The target was a DUF2158 domain-containing protein from Hymenobacter montanus.

Target sequence: MTMFAVGDTVKLKSGSPVMTVAEVEGDEVVCIWFDKSQQNKQRFPAATLIKNKPRTGSSTIVPIRPPSRHSY

Starting antibody Fv, numbered sequentially along each chain: VH: EVQLVESGGGLVQPGGSLKLSCAASGFTFSNDLIHWVRQASGKGLEWVGRIRTKVMDYATAYAASMRGRLTISRDDSKNTAFLQMNSLKSDDTAMYYCVIRGGPGFSQWGQGTLVTVSS VL: DIVMTQSPLSLSVTPGEPASISCRSSQSLVTANGVSLLEWYLQKPGQSPQPLIYLASNRFSGVPDRFSGSGSGTDFTLKIIRVEAEDAGTYYCMQSLRLPYTFGQGTRLEIK

This is the structural model for those sequences.
Amino acid sequence: MTMFAVGDTVKLKSGSPVMTVAEVEGDEVVCIWFDKSQQNKQRFPAATLIKNKPRTGSSTIVPIRPPSRHSY
Amino acid sequence: EVQLVESGGGLVQPGGSLKLSCAASGFTFSNDLIHWVRQASGKGLEWVGRIRTKVMDYATAYAASMRGRLTISRDDSKNTAFLQMNSLKSDDTAMYYCVIRGGPGFSQWGQGTLVTVSS
Amino acid sequence: DIVMTQSPLSLSVTPGEPASISCRSSQSLVTANGVSLLEWYLQKPGQSPQPLIYLASNRFSGVPDRFSGSGSGTDFTLKIIRVEAEDAGTYYCMQSLRLPYTFGQGTRLEIK
């Protein structure tokens, strides 16, 4: 599934730090991440992003989408 | 109990102003986009505008028919959004809904508040 | 603006029978990710709208599985497998690809 929701962790398909989805509007995805305690934000086309995958292995902690206050 | 409640509707003369409020209880909407949608009596639904979250500096967008006459704002500390309407016209008469969008849909609608613009 | 057109504008269905509502957009609603940004809402008499379907085919939480959405691009369908009395009301499709978001004109469903 290639659709993103607020709270998802993502990366650029070309490589990047892990980012958190803060907003989704149409094809626009707003991502935030921190660099040395500075919050960065950027808009990305959804097509440039991929969900952050857990590392392969039996002990991998799977990222959990934060609980939604909405009926999704 | 999760609720979204609009208030501030009423009767106003053409050219007048009105400020609507939208208060959330039972949940916090600081990470959600807030939209306004209206419906004239016996008619369909019309999108009016929206305000983004703090991450996007509360940026707003408005329907073309409302441009220059509306201001959407929010106070996340009070869990409340606002719709300031100016230069009201008779065709602005409608039920106004506050709507939450935190993902790919309008997941929570308020009950609506009625605005009547009549001389 | 993207124009959304629904058909029929009104229909009357016997309880237990299926219902089908069509929605067509003037532009494709498909994103680069292959999903269509098409939503369905139900407004029961005297109530505010309530969510049914997002992303063309996903039910909102609490929506009975007798409701299903289908379609992609410009042509979309909402189906109710076996209509119940509580399904009466007006159904709206809405596109969320591009501001301003736009609704279909609505389909009024009556139960015979």
């Amino acid at each position: 599934m290639t659709m993103f929701a607020v709270g998802d962790t993502v990366k650029l398909k070309s490589g990047s730090p892990v980012m958190t989805v803060a907003e989704v509007e149409g094809d626009e995805v707003v991502c935030i991440w921190f660099d040395k305690s500075q919050q960065n934000k950027q808009r990305f086309p959804a097509a440039t992003l991929i969900k952050n995958k857990p590392r392969t292995g039996s002990s991998t902690i799977v990222p959990i989408r934060p609980p939604s206050r909405h009926s999704y | 109990e999760v609720q979204l409640v609009e208030s501030g509707g009423g009767l106003v003369q053409p050219g007048g102003s009105l400020k609507l409020s939208c208060a959330a209880s039972g949940f916090t909407f600081s990470n959600d986009l807030i939209h306004w949608v209206r419906q004239a009596s016996g008619k369909g639904l019309e999108w009016v505008g929206r305000i983004r979250t703090k991450v996007m500096d509360y940026a707003t967008a408005y329907a073309a028919s409302m441009r220059g006459r509306l201001t959407i704002s929010r106070d996340d500390s009070k869990n409340t959004a606002f719709l300031q309407m100016n230069s009201l016209k008779s065709d602005d008469t409608a039920m106004y809904y506050c709507v939450i969008r935190g993902g790919p849909g309008f997941s929570q609608w308020g009950q609506g508040t009625l605005v009547t613009v009549s001389s | 603006d993207i124009v959304m057109t629904q058909s029929p504008l009104s229909l009357s269905v016997t309880p237990g029978e299926p219902a089908s509502i069509s929605c067509r957009s003037s532009q494709s609603l498909v994103t680069a990710n292959g999903v269509s940004l098409l939503e369905w809402y139900l407004q029961k008499p005297g109530q505010s709208p309530q969510p049914l379907i997002y992303l063309a085919s996903n039910r909102f939480s609490g929506v009975p599985d007798r409701f299903s959405g289908s379609g992609s691009g410009t042509d979309f369908t909402l189906k109710i497998i076996r209509v119940e009395a509580e399904d009466a009301g007006t159904y709206y499709c809405m596109q969320s690809l591009r501001l301003p978001y736009t609704f279909g004109q609505g389909t009024r469903l009556e139960i015979k």

All structures and binding effects described here were computed, and experiments would be needed to confirm them.

## Variant 1

Heavy R52V + heavy T53V + light S61A ranked far lower than the starting design, which remained the parent. Heavy R52, in CDR-H2, had formed salt bridges with target E23, E25 and E28, while heavy T53 hydrogen-bonded to target E23. Light S61 had no stable contact. The variant could not be placed reliably, plausibly because valine offered this acidic patch neither charge nor a hydroxyl.

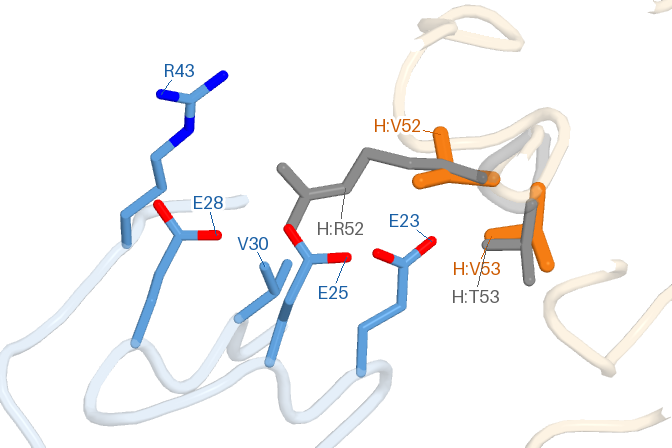
Heavy R52V + T53V overlaid on the parent's pose near target E23, E25 and E28, with old side chains gray, new ones orange and target residues blue. Only one of the repeated predictions is pictured each time, with dashes for its possible hydrogen bonds; the text follows the consensus of the predictions, so the two can differ.

## Variant 2

Heavy D32H + L33T + R52S came out behind in the prediction. In CDR-H1, heavy D32 had paired with target R69, and heavy L33 had rested against target E23. Giving up the charges of heavy D32 and R52 was a likely cost, although the new binding geometry was uncertain.

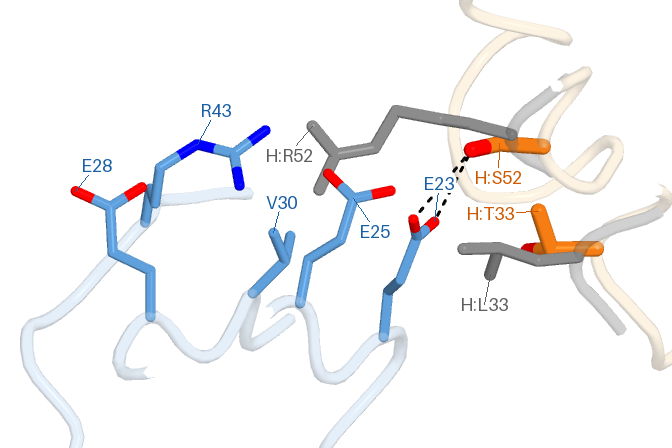
Heavy R52S + L33T beside target E23, E25 and E28.

## Variant 3

Predicted affinity decreased sharply with heavy S30W + heavy R50N + light S61F. Of the original residues, only heavy R50 in CDR-H2 had held a consistent contact, a salt bridge to target E25. Neutral asparagine could not replace that charge, but no dependable complex emerged, and the new aromatic residues may also have contributed.

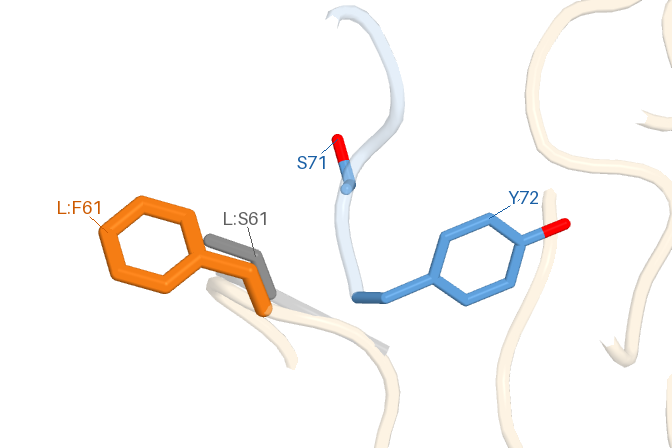
Light S61F overlaid on the parent's pose near target S71 and Y72.

## Variant 4

Light L97S alone was predicted to be strongly deleterious. This CDR-L3 leucine had only grazed target G26, so its contacts did not explain the result, and the variant's placement was unresolved. The leucine may have supported the shape of the surrounding loops.

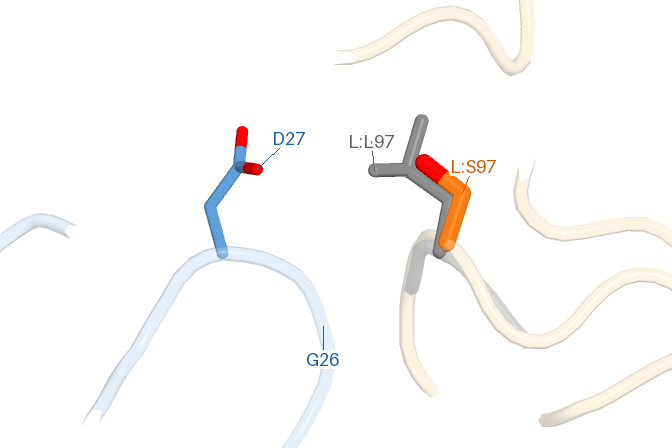
Light L97S overlaid on the parent's pose near target G26 and D27.

## Variant 5

Heavy G105A + light S61F + light S96Q ranked lower than the parent. Light S96 in CDR-L3 had brushed target G26, whereas heavy G105 and light S61 had no lasting contact. These sparse interactions, and an unreliable model of the variant, left the decline unexplained.

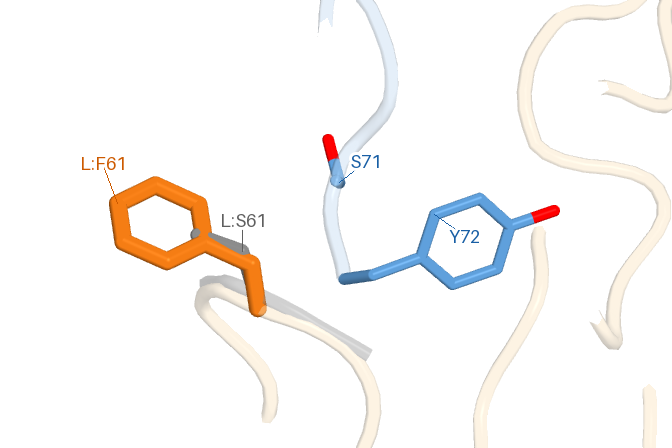
Light S61F near target S71 and Y72, superimposed on the parent's pose.

## Variant 6

The variant carrying heavy R50K + heavy G102L + light N33Y was expected to be a weaker binder. Light N33 in CDR-L1 had hydrogen-bonded to the backbone of target T2 and lain against target A46, while heavy G102 had skimmed target V6. Tyrosine may have been too bulky, or lysine a poor substitute in the bridge to target E25. Without a trustworthy structure, neither explanation could be checked.

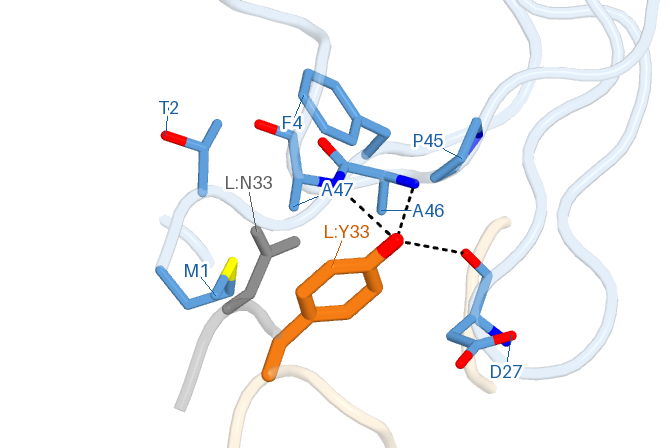
Light N33Y among target T2, F4 and A46.

## Variant 7

Light A32S came out ahead in the prediction and became the parent. The CDR-L1 alanine had made only marginal contact with target A47. In a shifted pose, serine hydrogen-bonded to target D27 through both its backbone and side chain, bonded to the backbones of target A46 and A47, and packed against the latter. Adding a hydroxyl apparently engaged nearby polar groups with little extra bulk.

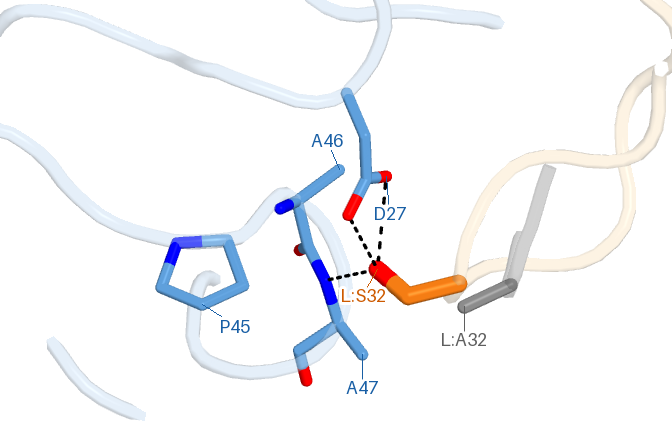
Light A32S with target D27, A46 and A47.

## Variant 8

Heavy T53K + light V35I + light L99I was predicted to be deleterious. Heavy K53 kept its backbone bond to target E23 and reached the backbone of target A22, but lost the threonine's side-chain bond to target E23. Light I35 extended its packing from target M1 to M3, light I99 lost a faint contact with target E25, and heavy R52 gained packing against target E23. The missing hydroxyl may have outweighed the gains, although that change was not tested alone.

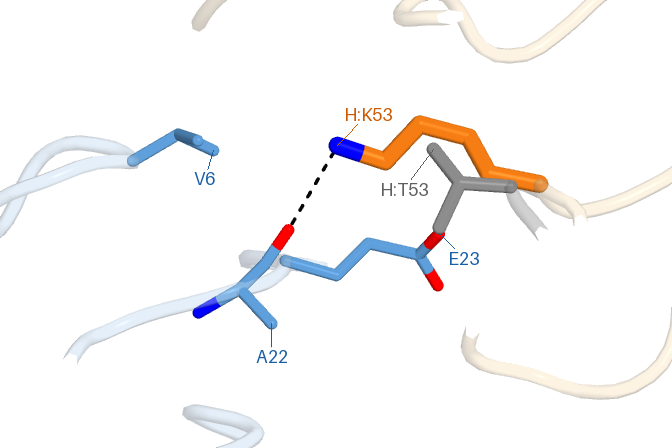
Heavy T53K beside target V6, A22 and E23.

## Variant 9

With light N33H, predicted affinity decreased steeply. The parent's asparagine had sat against target A46, and the histidine variant found no well-defined binding position. Because this change was isolated, it suggested that the site accommodated a small amide better than a ring.

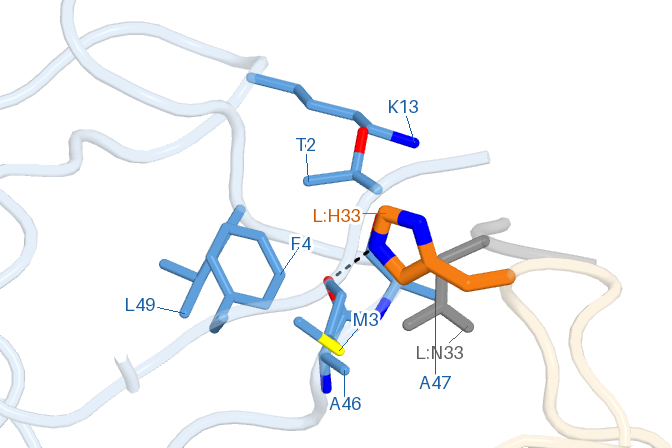
Light N33H near target T2, F4 and A46.

## Variant 10

Heavy G102N + light G34Y + light L55Q ranked higher, and all three changes were carried forward. In CDR-L2, light Q55 preserved the leucine's packing against target M3, added contact with target T2 and hydrogen-bonded to the backbone of target M3. Heavy N102 still only grazed target V6, and light Y34 lost the glycine's slight contact with target M1. Glutamine's ability to both pack and bond offered the most evident explanation, though its share was not isolated.

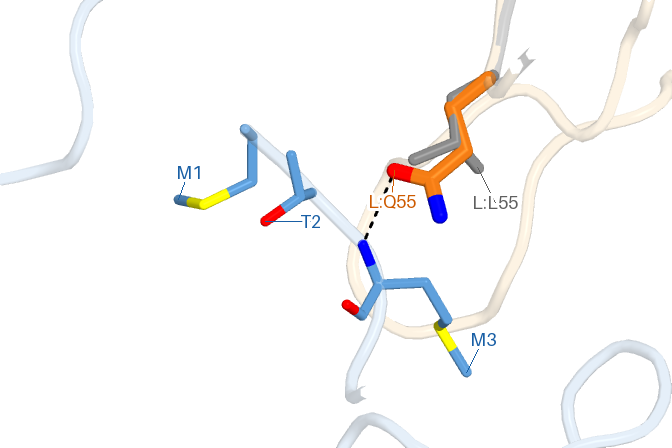
Light L55Q alongside target M1, T2 and M3.

## Variant 11

Heavy R52Y + light L37I + light S57T came out far behind the new parent in the prediction. Heavy R52 had still bridged the target's glutamates, light L37 had packed against target G26, and light S57 had no persistent partner. The variant's orientation was uncertain, but losing the positive charge again seemed the likeliest cause.

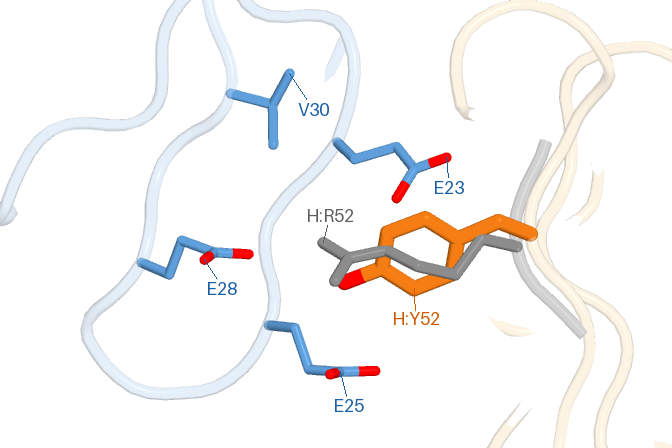
Heavy R52Y overlaid on the parent's pose near target E23, E25 and E28.

## Variant 12

A much weaker binder was expected from heavy R50P + light S32G + light N33Q. These changes removed the charge facing target E25 and the hydroxyl bonded to target D27, and lengthened the amide beside target A46. Proline may also have strained the heavy-chain backbone. No credible complex was obtained to distinguish these effects.

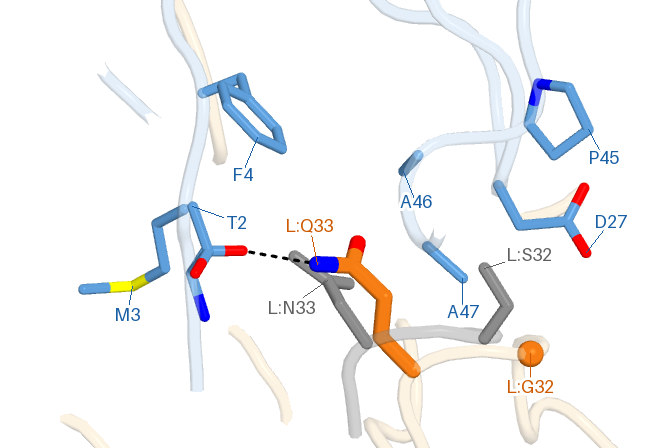
Light N33Q + S32G near target T2, D27, A46 and A47.

## Variant 13

Heavy R52K + heavy N102V + light L97P ranked far lower. Heavy N102 had lightly touched target V6, as light L97 had target G26 and D27, and the new contacts could not be assigned. Lysine retained the charge at heavy position 52 but lacked arginine's broad guanidinium group, which can engage several carboxylates. However, replacing light L97 had already been costly alone, so the lysine was not necessarily responsible.

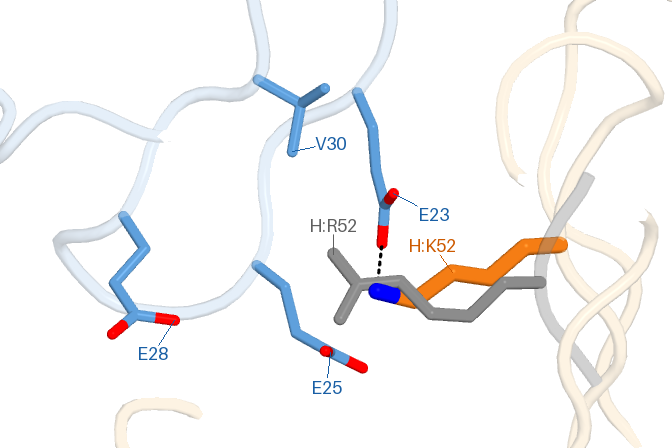
Heavy R52K facing target E23, E25 and E28.

## Variant 14

On its own, heavy R52S was predicted to be highly deleterious. The salt bridges to target E23, E25 and E28 gave way to a hydrogen bond with E23. As the pose shifted, heavy T53 lost its backbone bond and packing with target E23, and heavy M56 lost its packing against target R43. The arginine therefore appeared to position its CDR-H2 neighbors as well as complement the acidic patch.

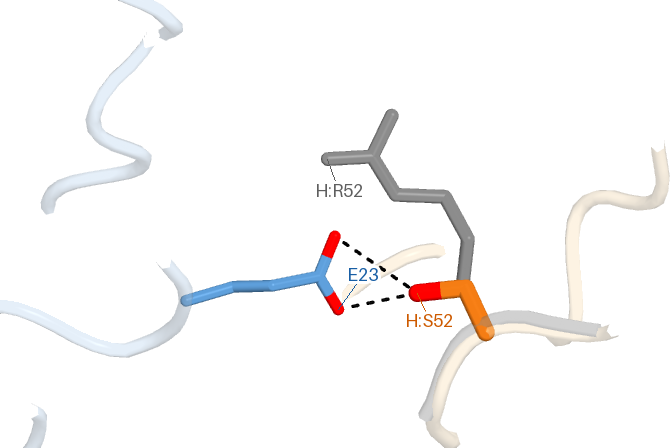
Heavy R52S beside target E23, with the parent overlaid on the new pose.

## Variant 15

Predicted affinity increased with heavy I34V + heavy S107I + light V35N, and these changes were kept. Light V35 had packed against target T2 and M3, whereas asparagine lay against target M1 and hydrogen-bonded to the backbone of target T2. Heavy I107 in CDR-H3 gained a backbone bond to target S68, while heavy position 34 remained without stable contact. The pose also moved, pairing heavy D32 with target R65 and settling heavy N102 and P104 against target V6 and M3, respectively. The benefit may have arisen from this wider rearrangement and could not be credited to one change.

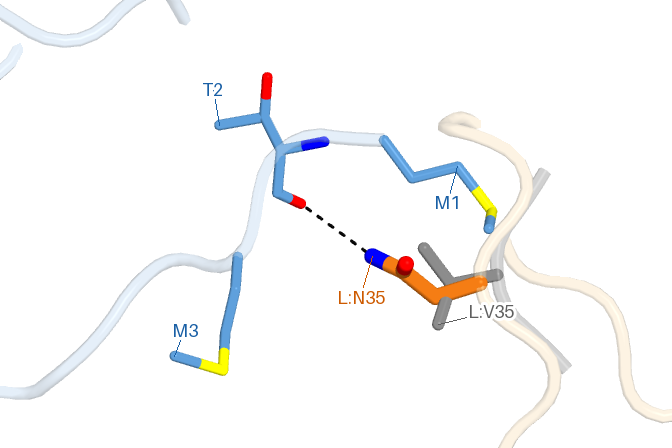
Light V35N near target M1, T2 and M3, with the parent overlaid on the new pose.

## The resulting design and its interface

Variant 15 was the best design overall and ranked far higher than the start. It carried heavy I34V + G102N + S107I and light A32S + G34Y + V35N + L55Q.

Final sequence: VH: EVQLVESGGGLVQPGGSLKLSCAASGFTFSNDLVHWVRQASGKGLEWVGRIRTKVMDYATAYAASMRGRLTISRDDSKNTAFLQMNSLKSDDTAMYYCVIRNGPGFIQWGQGTLVTVSS VL: DIVMTQSPLSLSVTPGEPASISCRSSQSLVTSNYNSLLEWYLQKPGQSPQPLIYQASNRFSGVPDRFSGSGSGTDFTLKIIRVEAEDAGTYYCMQSLRLPYTFGQGTRLEIK

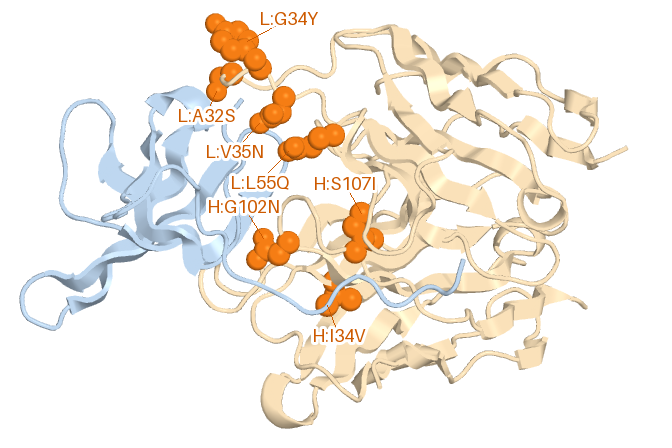
The whole final complex, with the target pale blue, the binder pale orange and side chains that differ from the start as orange spheres.

The predictions favored arginines at heavy positions 50 and 52, facing the acidic patch of target E23, E25 and E28, with the most direct evidence for heavy R52. Around them, the confidently modelled final complex used the hydroxyl of heavy T53, hydrophobic packing by heavy L33, V55 and M56, and salt bridges from heavy D32 and D57 to target R65 and K41, respectively. CDR-H3 and framework residues also contacted the target's tail between R65 and Y72, although the framework was never varied.

On the light chain, the predictions favored compact polar residues, namely S32 beside target D27 and A47, and N33 beside target T2 and A46. Amides at light positions 35 and 55 and heavy position 102 were favored too, but only as parts of combined changes. The changes to avoid were replacing either arginine, placing a ring at light position 33, and giving up the leucine at light position 97, which mattered in the prediction despite scarcely meeting the target.